The target is a protein annotated as elongation factor P, from Sphingomonadales; the sequence shown may be only one domain of it. The binder is a 92-residue minibinder, and both chains are numbered sequentially. Every structure and every ranking here is a model's computed opinion, not a laboratory measurement.

Target sequence: MPILVAAVCLAAPAPALSQSGAPLTTLPVGRYQCSLPGDAGGAAWVPIEELRFSIKNASRYLSPQGDGTYLMRGKELVFTRGPLKDQRFQRMGTSILRKIGVDGSLSRLRCVRTGPLQ

Starting binder sequence: VIERKLKKMEKFLKELKKISRPYGRVLRIIVENRMRDLEKKADKGDLTEDDVDEAFDDIKSILKYILEKFDDKDLSKSDRKILKRILRELAA

The target site combines a strand surface (Arg60, Thr69, Leu71, Arg73, Val78, Thr80 and Arg81) with loops that contribute Ser20, Gly21, Leu24, Thr25, Thr26, Lys56, Asn57, Ala58 and Ser59. It is thus partly greasy, around Leu24, Leu71 and Val78, and partly basic, around its arginines. The starting binder meets it with helix 2, helix 3 and the loop after helix 3. Each variant below changes one residue of the incumbent, the best design so far, which at first is the starting binder.

### Variant 1: D74N

Asp74 sits in the binder's loop after helix 3. In the incumbent its side chain hydrogen-bonds to the backbone of target Gly21 and forms a salt bridge with target Arg73. The mutation to asparagine keeps the size but removes the negative charge.

The variant is a poorer predicted binder, and the incumbent stays. Its modelled complex is too uncertain to give new contacts. A likely reason is the lost charge, since neutral asparagine cannot form a salt bridge with Arg73.

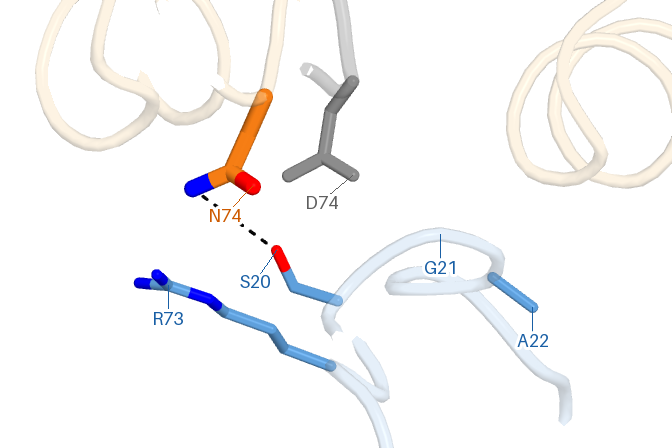
Close-up of D74N, with the old side chain in gray, the new one in orange and target residues Ser20, Gly21, Ala22 and Arg73 in blue. The close-ups each come from a single predicted structure, whose polar contacts are dashed; some don't hold up in repeat predictions, and the text doesn't count them.

### Variant 2: Y65D

Tyr65, on helix 3 of the binder, lies against target Leu71, Val78 and Thr80. The mutation replaces its large aromatic ring with a short, charged aspartate.

This variant comes out behind in the prediction, so Tyr65 is retained. The model offers no dependable placement for Asp65. Probably the site misses the ring, whose broad surface covers Leu71 and Val78; a small charged group is a poor substitute there.

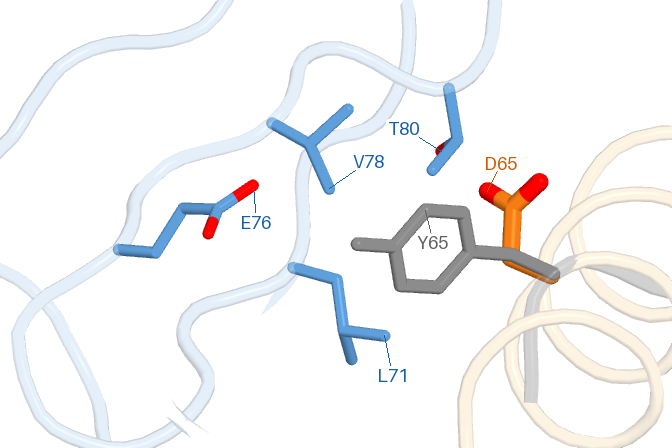
Close-up of Y65D, laid onto the earlier design's pose, with target residues Leu71, Glu76, Val78 and Thr80.

### Variant 3: Y65N

The same tyrosine, with the same three target neighbors, now becomes asparagine, which is polar and small but uncharged.

By the score the variant is inferior, and the incumbent is unchanged. Again the pose is too unsure to read contacts from. Because asparagine carries no charge, charge alone is unlikely to be what hurts at this position; the loss of aromatic bulk would account for both variants.

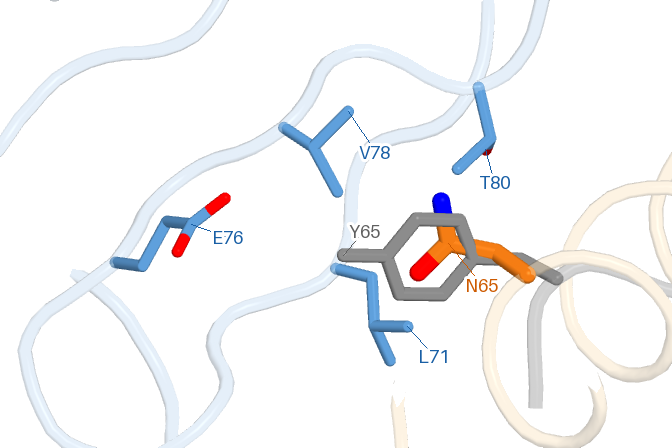
Close-up of Y65N, with target residues Leu71, Glu76, Val78 and Thr80.

### Variant 4: I62T

Ile62 is one helical turn before Tyr65 and rests on target Thr69 and Leu71. Threonine is similarly branched, but it is smaller and swaps part of the greasy surface for a hydroxyl.

The prediction ranks this variant as the poorer binder, and Ile62 remains. No new contacts can be assigned with confidence. The plausible cost is hydrophobic surface that would otherwise cover Leu71.

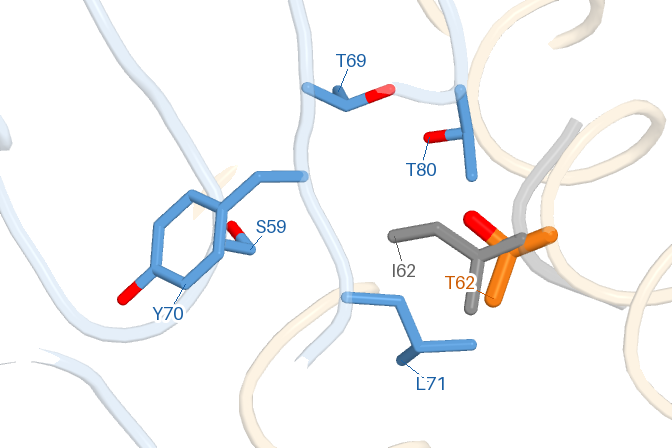
Close-up of I62T, with target residues Ser59, Thr69, Tyr70, Leu71 and Thr80.

### Variant 5: K69I

Lys69 lies at the end of helix 3 and makes only slight contact with target Arg73, a residue of like charge. The mutation to isoleucine removes the positive charge and leaves a purely hydrophobic side chain.

The two designs come out level in the prediction, and the incumbent is kept. The variant's own pose is not confident, so its contacts stay unknown. The tie fits a lysine side chain that contributes little at the interface.

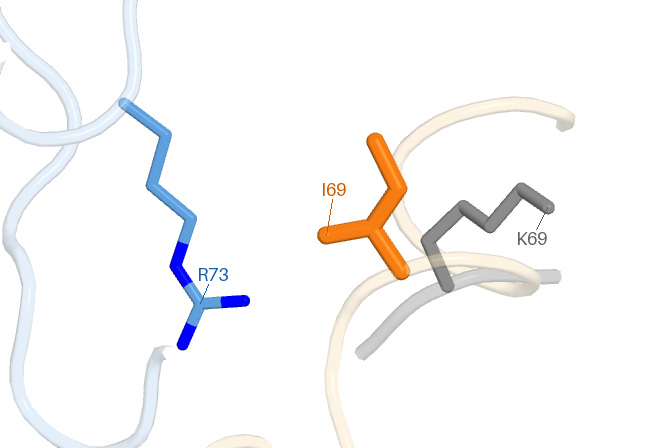
Close-up of K69I, with target residue Arg73.

### Variant 6: D58N

Asp58, on helix 3, forms salt bridges with target Arg60 and Arg81 and also touches Thr69. Asparagine has nearly the same shape without the charge.

This is a poorer predicted binder than the incumbent, which stands. The interface cannot be modelled reliably enough to list what Asn58 touches. With size almost constant, the missing negative charge between two arginines is the likeliest cause.

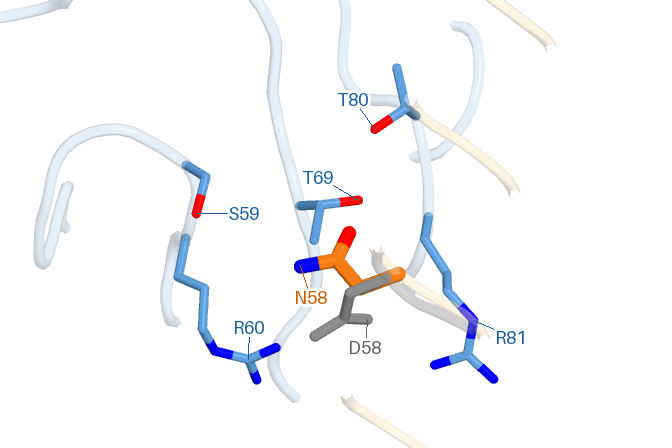
Close-up of D58N, laid onto the earlier design's pose, with target residues Ser59, Arg60, Thr69, Thr80 and Arg81.

### Variant 7: I30K

Ile30, on helix 2, packs against target Ala58 and Ser59. Lysine is longer and ends in a positive charge.

The variant is neither better nor worse by the score, and Ile30 stays in the incumbent. In the model, Lys30 still covers Ala58 and Ser59, reaches Leu71, and hydrogen-bonds to the backbones of Ala58 and Tyr70. Elsewhere, binder Asp58 gains a hydrogen bond to Thr69, Ser61 exchanges its hydrogen bond to Thr69 for one to Thr80, and Leu27 lets go of Leu24. The new polar contacts may simply offset what is lost.

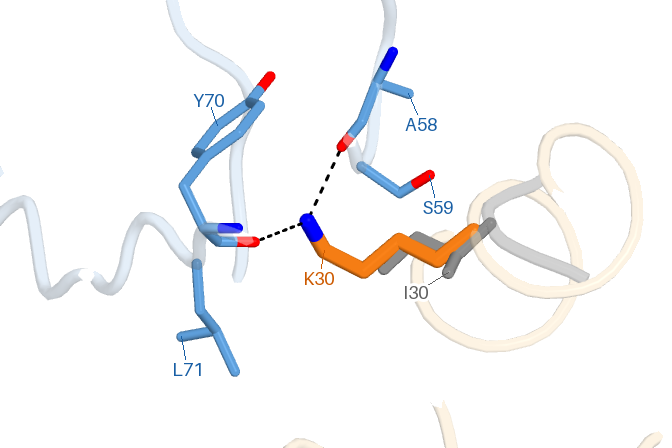
Close-up of I30K, with target residues Ala58, Ser59, Tyr70 and Leu71.

### Variant 8: Y23F

Tyr23, near the start of helix 2, packs on target Leu24. The mutation to phenylalanine removes only the hydroxyl group.

The outcome is a draw in the prediction, and the incumbent does not change. Phe23 keeps the contact with Leu24, while Ile62 loses its contact with Thr69. The ring appears to do the work here, as the hydroxyl has no listed partner on the target.

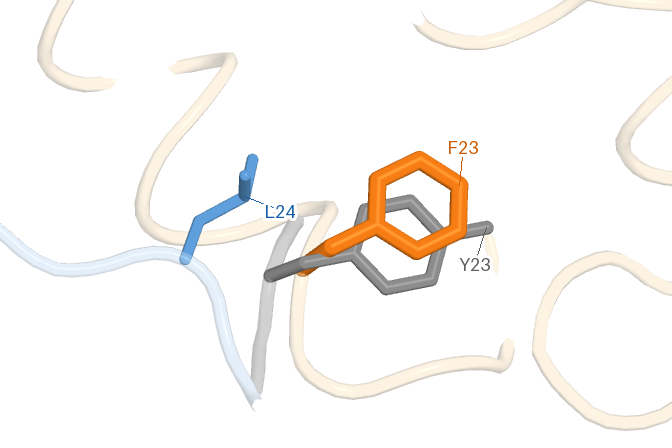
Close-up of Y23F, with target residue Leu24.

### Variant 9: Y65L

Tyr65, still packed on target Leu71, Val78 and Thr80, is now replaced by leucine, which is hydrophobic but not aromatic.

The variant comes out behind in the prediction, leaving tyrosine in place. Leu65 has no confidently modelled contacts. Greasiness alone therefore seems insufficient; across aspartate, asparagine and leucine, the shared loss is the aromatic ring.

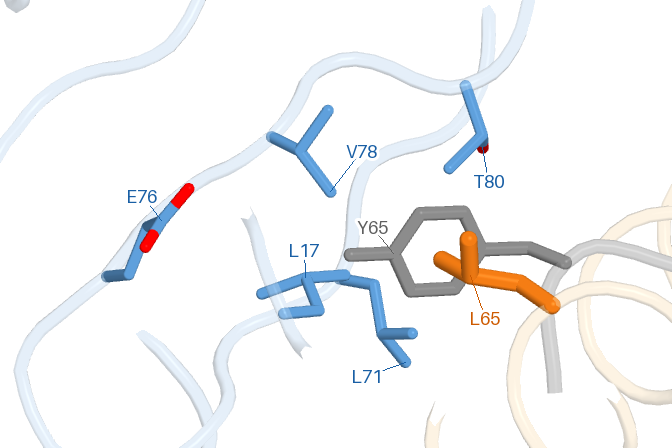
Close-up of Y65L, with target residues Leu17, Leu71, Glu76, Val78 and Thr80.

### Variant 10: V26F

Val26 faces the target from helix 2 and touches only Leu24. Phenylalanine puts a much larger aromatic side chain in the same place.

This variant is a far better predicted binder and becomes the new incumbent. Phe26 packs on Leu24, Thr25, Ala58 and Leu71. The gain comes despite losses nearby: Tyr23 and Leu27 no longer touch Leu24, and Asp71 gives up its hydrogen bond to Ser20. The likely advantage is size, with one ring covering greasy surface that valine cannot reach.

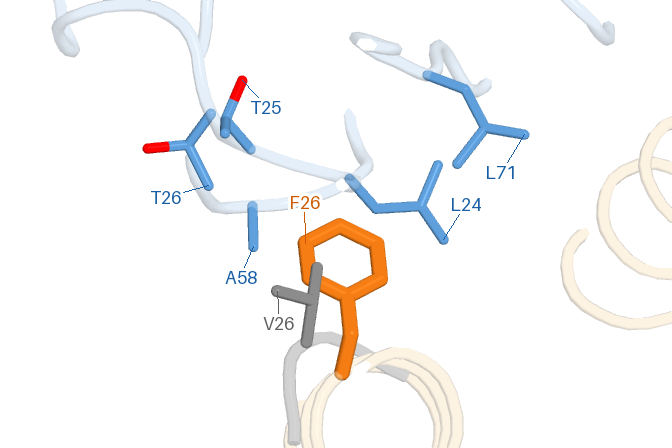
Close-up of V26F, with target residues Leu24, Thr25, Thr26, Ala58 and Leu71.

### Variant 11: R34I

Arg34, on helix 2, packs on target Arg60 even though the two carry like charges. The mutation to isoleucine removes that apparent repulsion along with the long side chain.

By the score the variant is far inferior, and the incumbent keeps Arg34. No trustworthy pose emerges for Ile34. The listed contacts do not explain so large a drop; they would even suggest relief from repulsion. Arg34 evidently matters to the prediction for reasons they do not show.

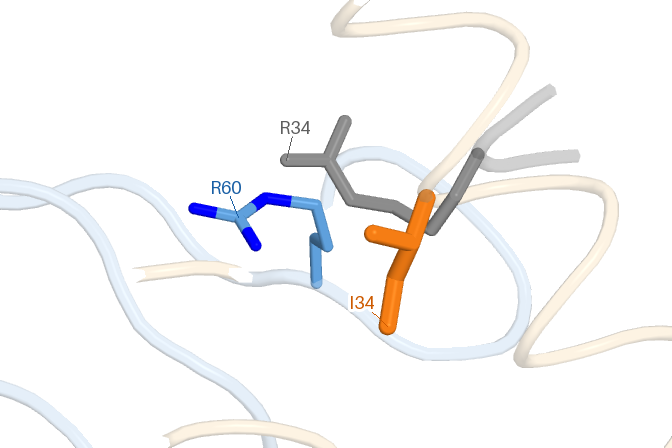
Close-up of R34I, with target residue Arg60.

### Variant 12: I30V

With Phe26 in place, Ile30 touches only target Ser59. Valine keeps the branched, hydrophobic character but is slightly smaller.

The variant is superior by the score and takes over as incumbent. Val30 still packs on Ser59; nearby, Asn33 gains a contact with Asn57, while Phe26 loses Thr25. These shifts are small and do not clearly account for the gain. A slimmer side chain may let the helix sit a little better.

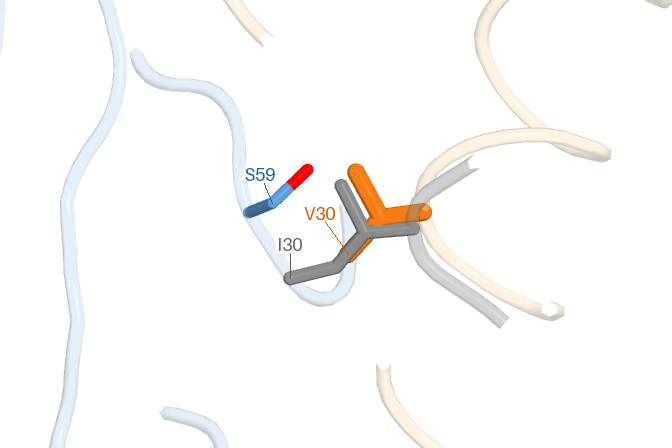
Close-up of I30V, with target residue Ser59.

### Variant 13: E54V

Glu54, at the start of the helix 3 contact surface, forms a salt bridge with target Arg60 in the incumbent. Valine is shorter and nonpolar.

It is the poorer predicted binder of the two, so Glu54 is kept. Val54 has only a marginal contact with Arg81, although binder Asp37 picks up a salt bridge with Arg60. A nonpolar side chain probably suits this arginine-rich corner badly, having nothing polar to offer.

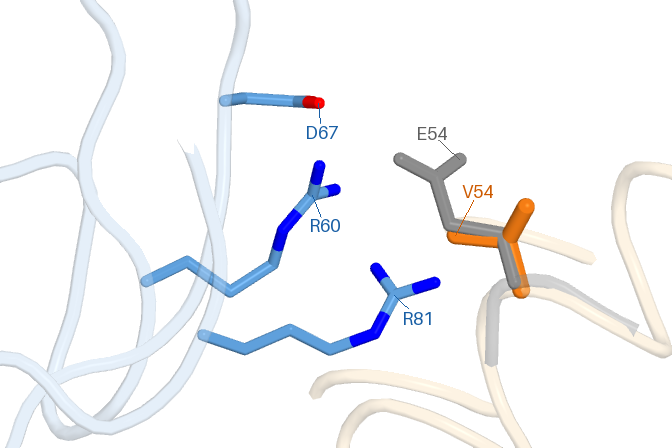
Close-up of E54V, with target residues Arg60, Asp67 and Arg81.

### Variant 14: I62M

Ile62 again packs on target Thr69 and Leu71. Methionine is also hydrophobic, but longer, unbranched and more flexible.

The variant falls far behind in the prediction, and isoleucine remains. Met62 keeps Leu71 but trades Thr69 for Ser59. That exchange looks minor beside the size of the drop, so the explanation is incomplete; a compact, branched hydrophobic side chain may simply fit better here.

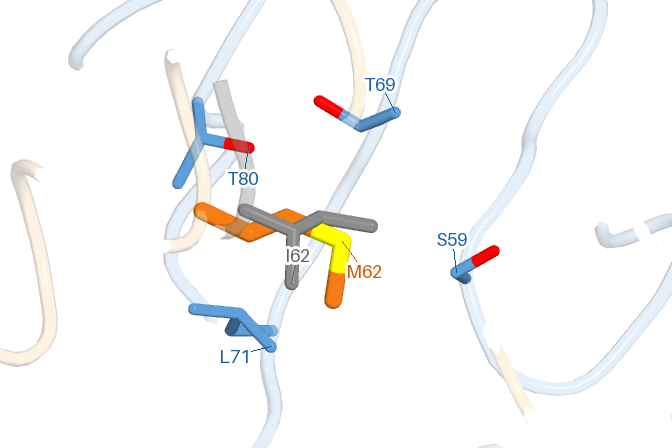
Close-up of I62M, with target residues Ser59, Thr69, Leu71 and Thr80.

### Variant 15: E54N

Glu54, with its salt bridge to target Arg60, is changed once more, this time to asparagine, which is neutral but polar.

Nothing separates the two designs by the score, and the incumbent stays. Asn54 hydrogen-bonds to Arg81 in place of the salt bridge. A polar side chain seems to be enough at this position, with or without full charge.

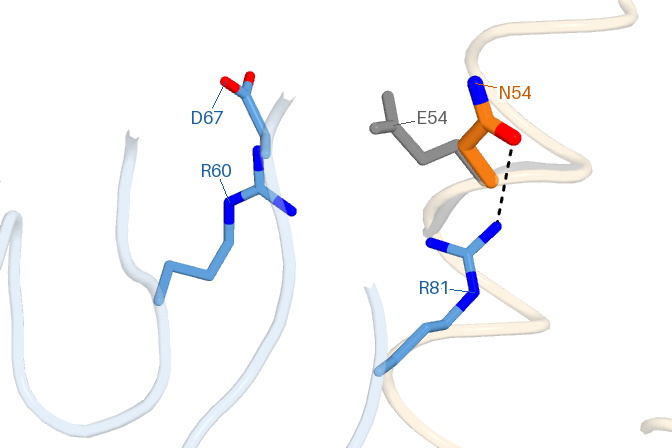
Close-up of E54N, with target residues Arg60, Asp67 and Arg81.

### Variant 16: N33E

Asn33, on helix 2, packs on target Asn57. Glutamate is longer and negatively charged.

This variant comes out ahead in the prediction and is the new incumbent. Glu33 packs on Asn57 and Ala58, and its side chain hydrogen-bonds to Ser59 and to the backbone of Ala58. The extra length likely lets it engage the polar loop that asparagine only brushes.

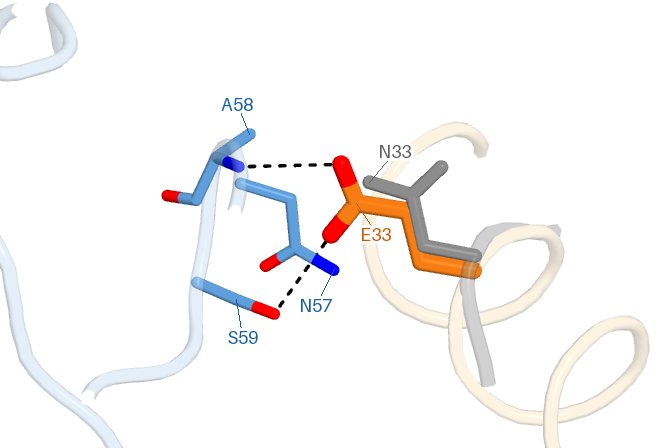
Close-up of N33E, with target residues Asn57, Ala58 and Ser59.

### Variant 17: D57E

Asp57, on helix 3, packs on target Arg81 and forms a salt bridge with it. Glutamate keeps the charge on a longer side chain.

The variant matches the incumbent in the prediction without displacing it. Glu57 still packs on Arg81, though the salt bridge is no longer seen. Retaining a negative charge near the arginine may be why little changes.

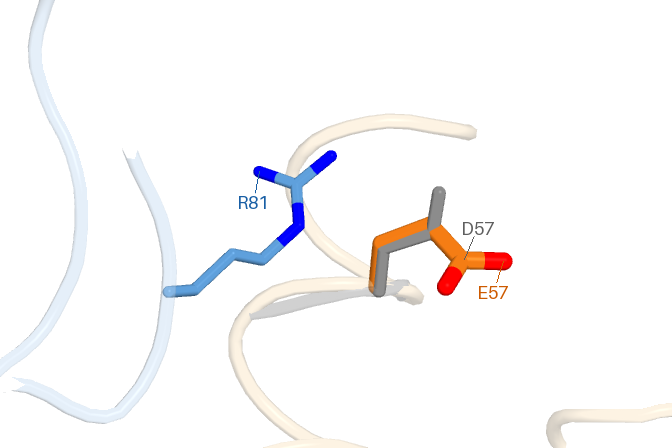
Close-up of D57E, with target residue Arg81.

### Variant 18: D71P

Asp71, in the loop after helix 3, has only a faint contact with target Ser20 in the incumbent. Proline is rigid and uncharged.

The variant is a poorer predicted binder, and Asp71 stays. Pro71 actually packs on Ser20, as does Asp74, so the contacts do not explain the result. Proline's stiffness may disturb the loop.

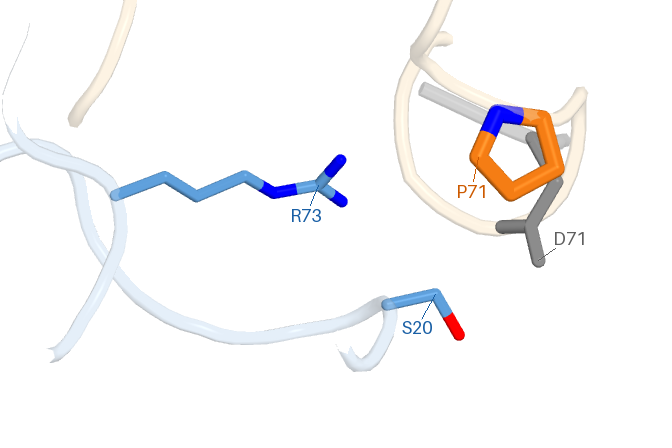
Close-up of D71P, with target residues Ser20 and Arg73.

### Final design

The last incumbent is the overall best, a far better predicted binder than the starting design. It carries V26F, I30V and N33E, and its modelled interface is confident.

Final binder sequence: VIERKLKKMEKFLKELKKISRPYGRFLRIVVEERMRDLEKKADKGDLTEDDVDEAFDDIKSILKYILEKFDDKDLSKSDRKILKRILRELAA

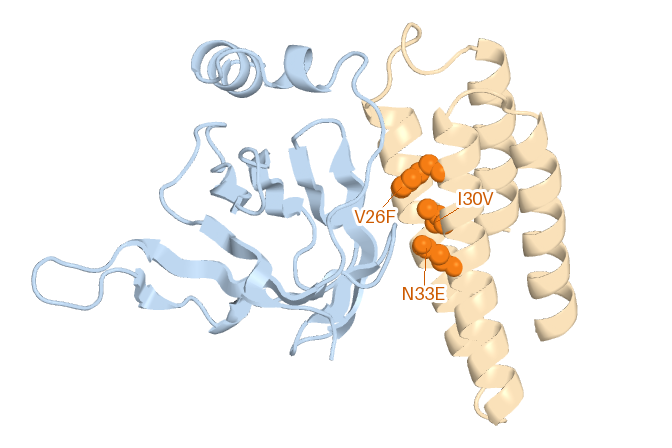
The whole final complex, with the target in pale blue, the binder in pale orange and the side chains that differ from the start as orange spheres.

### What this target wants from a binder

The predictions favor aromatic bulk over the greasy patch. Position 26 gains greatly from phenylalanine over valine, and position 65 favors tyrosine over aspartate, asparagine and leucine. Position 23 needs its ring more than its hydroxyl. Between these, position 62 favors isoleucine; both the smaller, more polar threonine and the longer methionine do worse.

Around the target's arginines, negative charge is favored. Asp58 and Asp74 both lose ground when neutralized to asparagine. Asp57 can become glutamate at no predicted cost, though no neutral residue is tested there. Position 54 accepts glutamate or asparagine but not valine, so polarity appears to matter more than charge.

Along the loop from Asn57 to Ser59, a long acidic side chain at position 33 is favored over asparagine. Position 30 takes valine best, although lysine equals isoleucine in the original background. Arg34 is best left alone, even with its cause unexplained, and so is Asp71, at least where proline is the alternative. The side chain of Lys69 looks replaceable.

What to avoid, then, is shrinking the aromatic at 65, neutralizing the aspartates at 58 and 74, and placing a nonpolar residue at 54.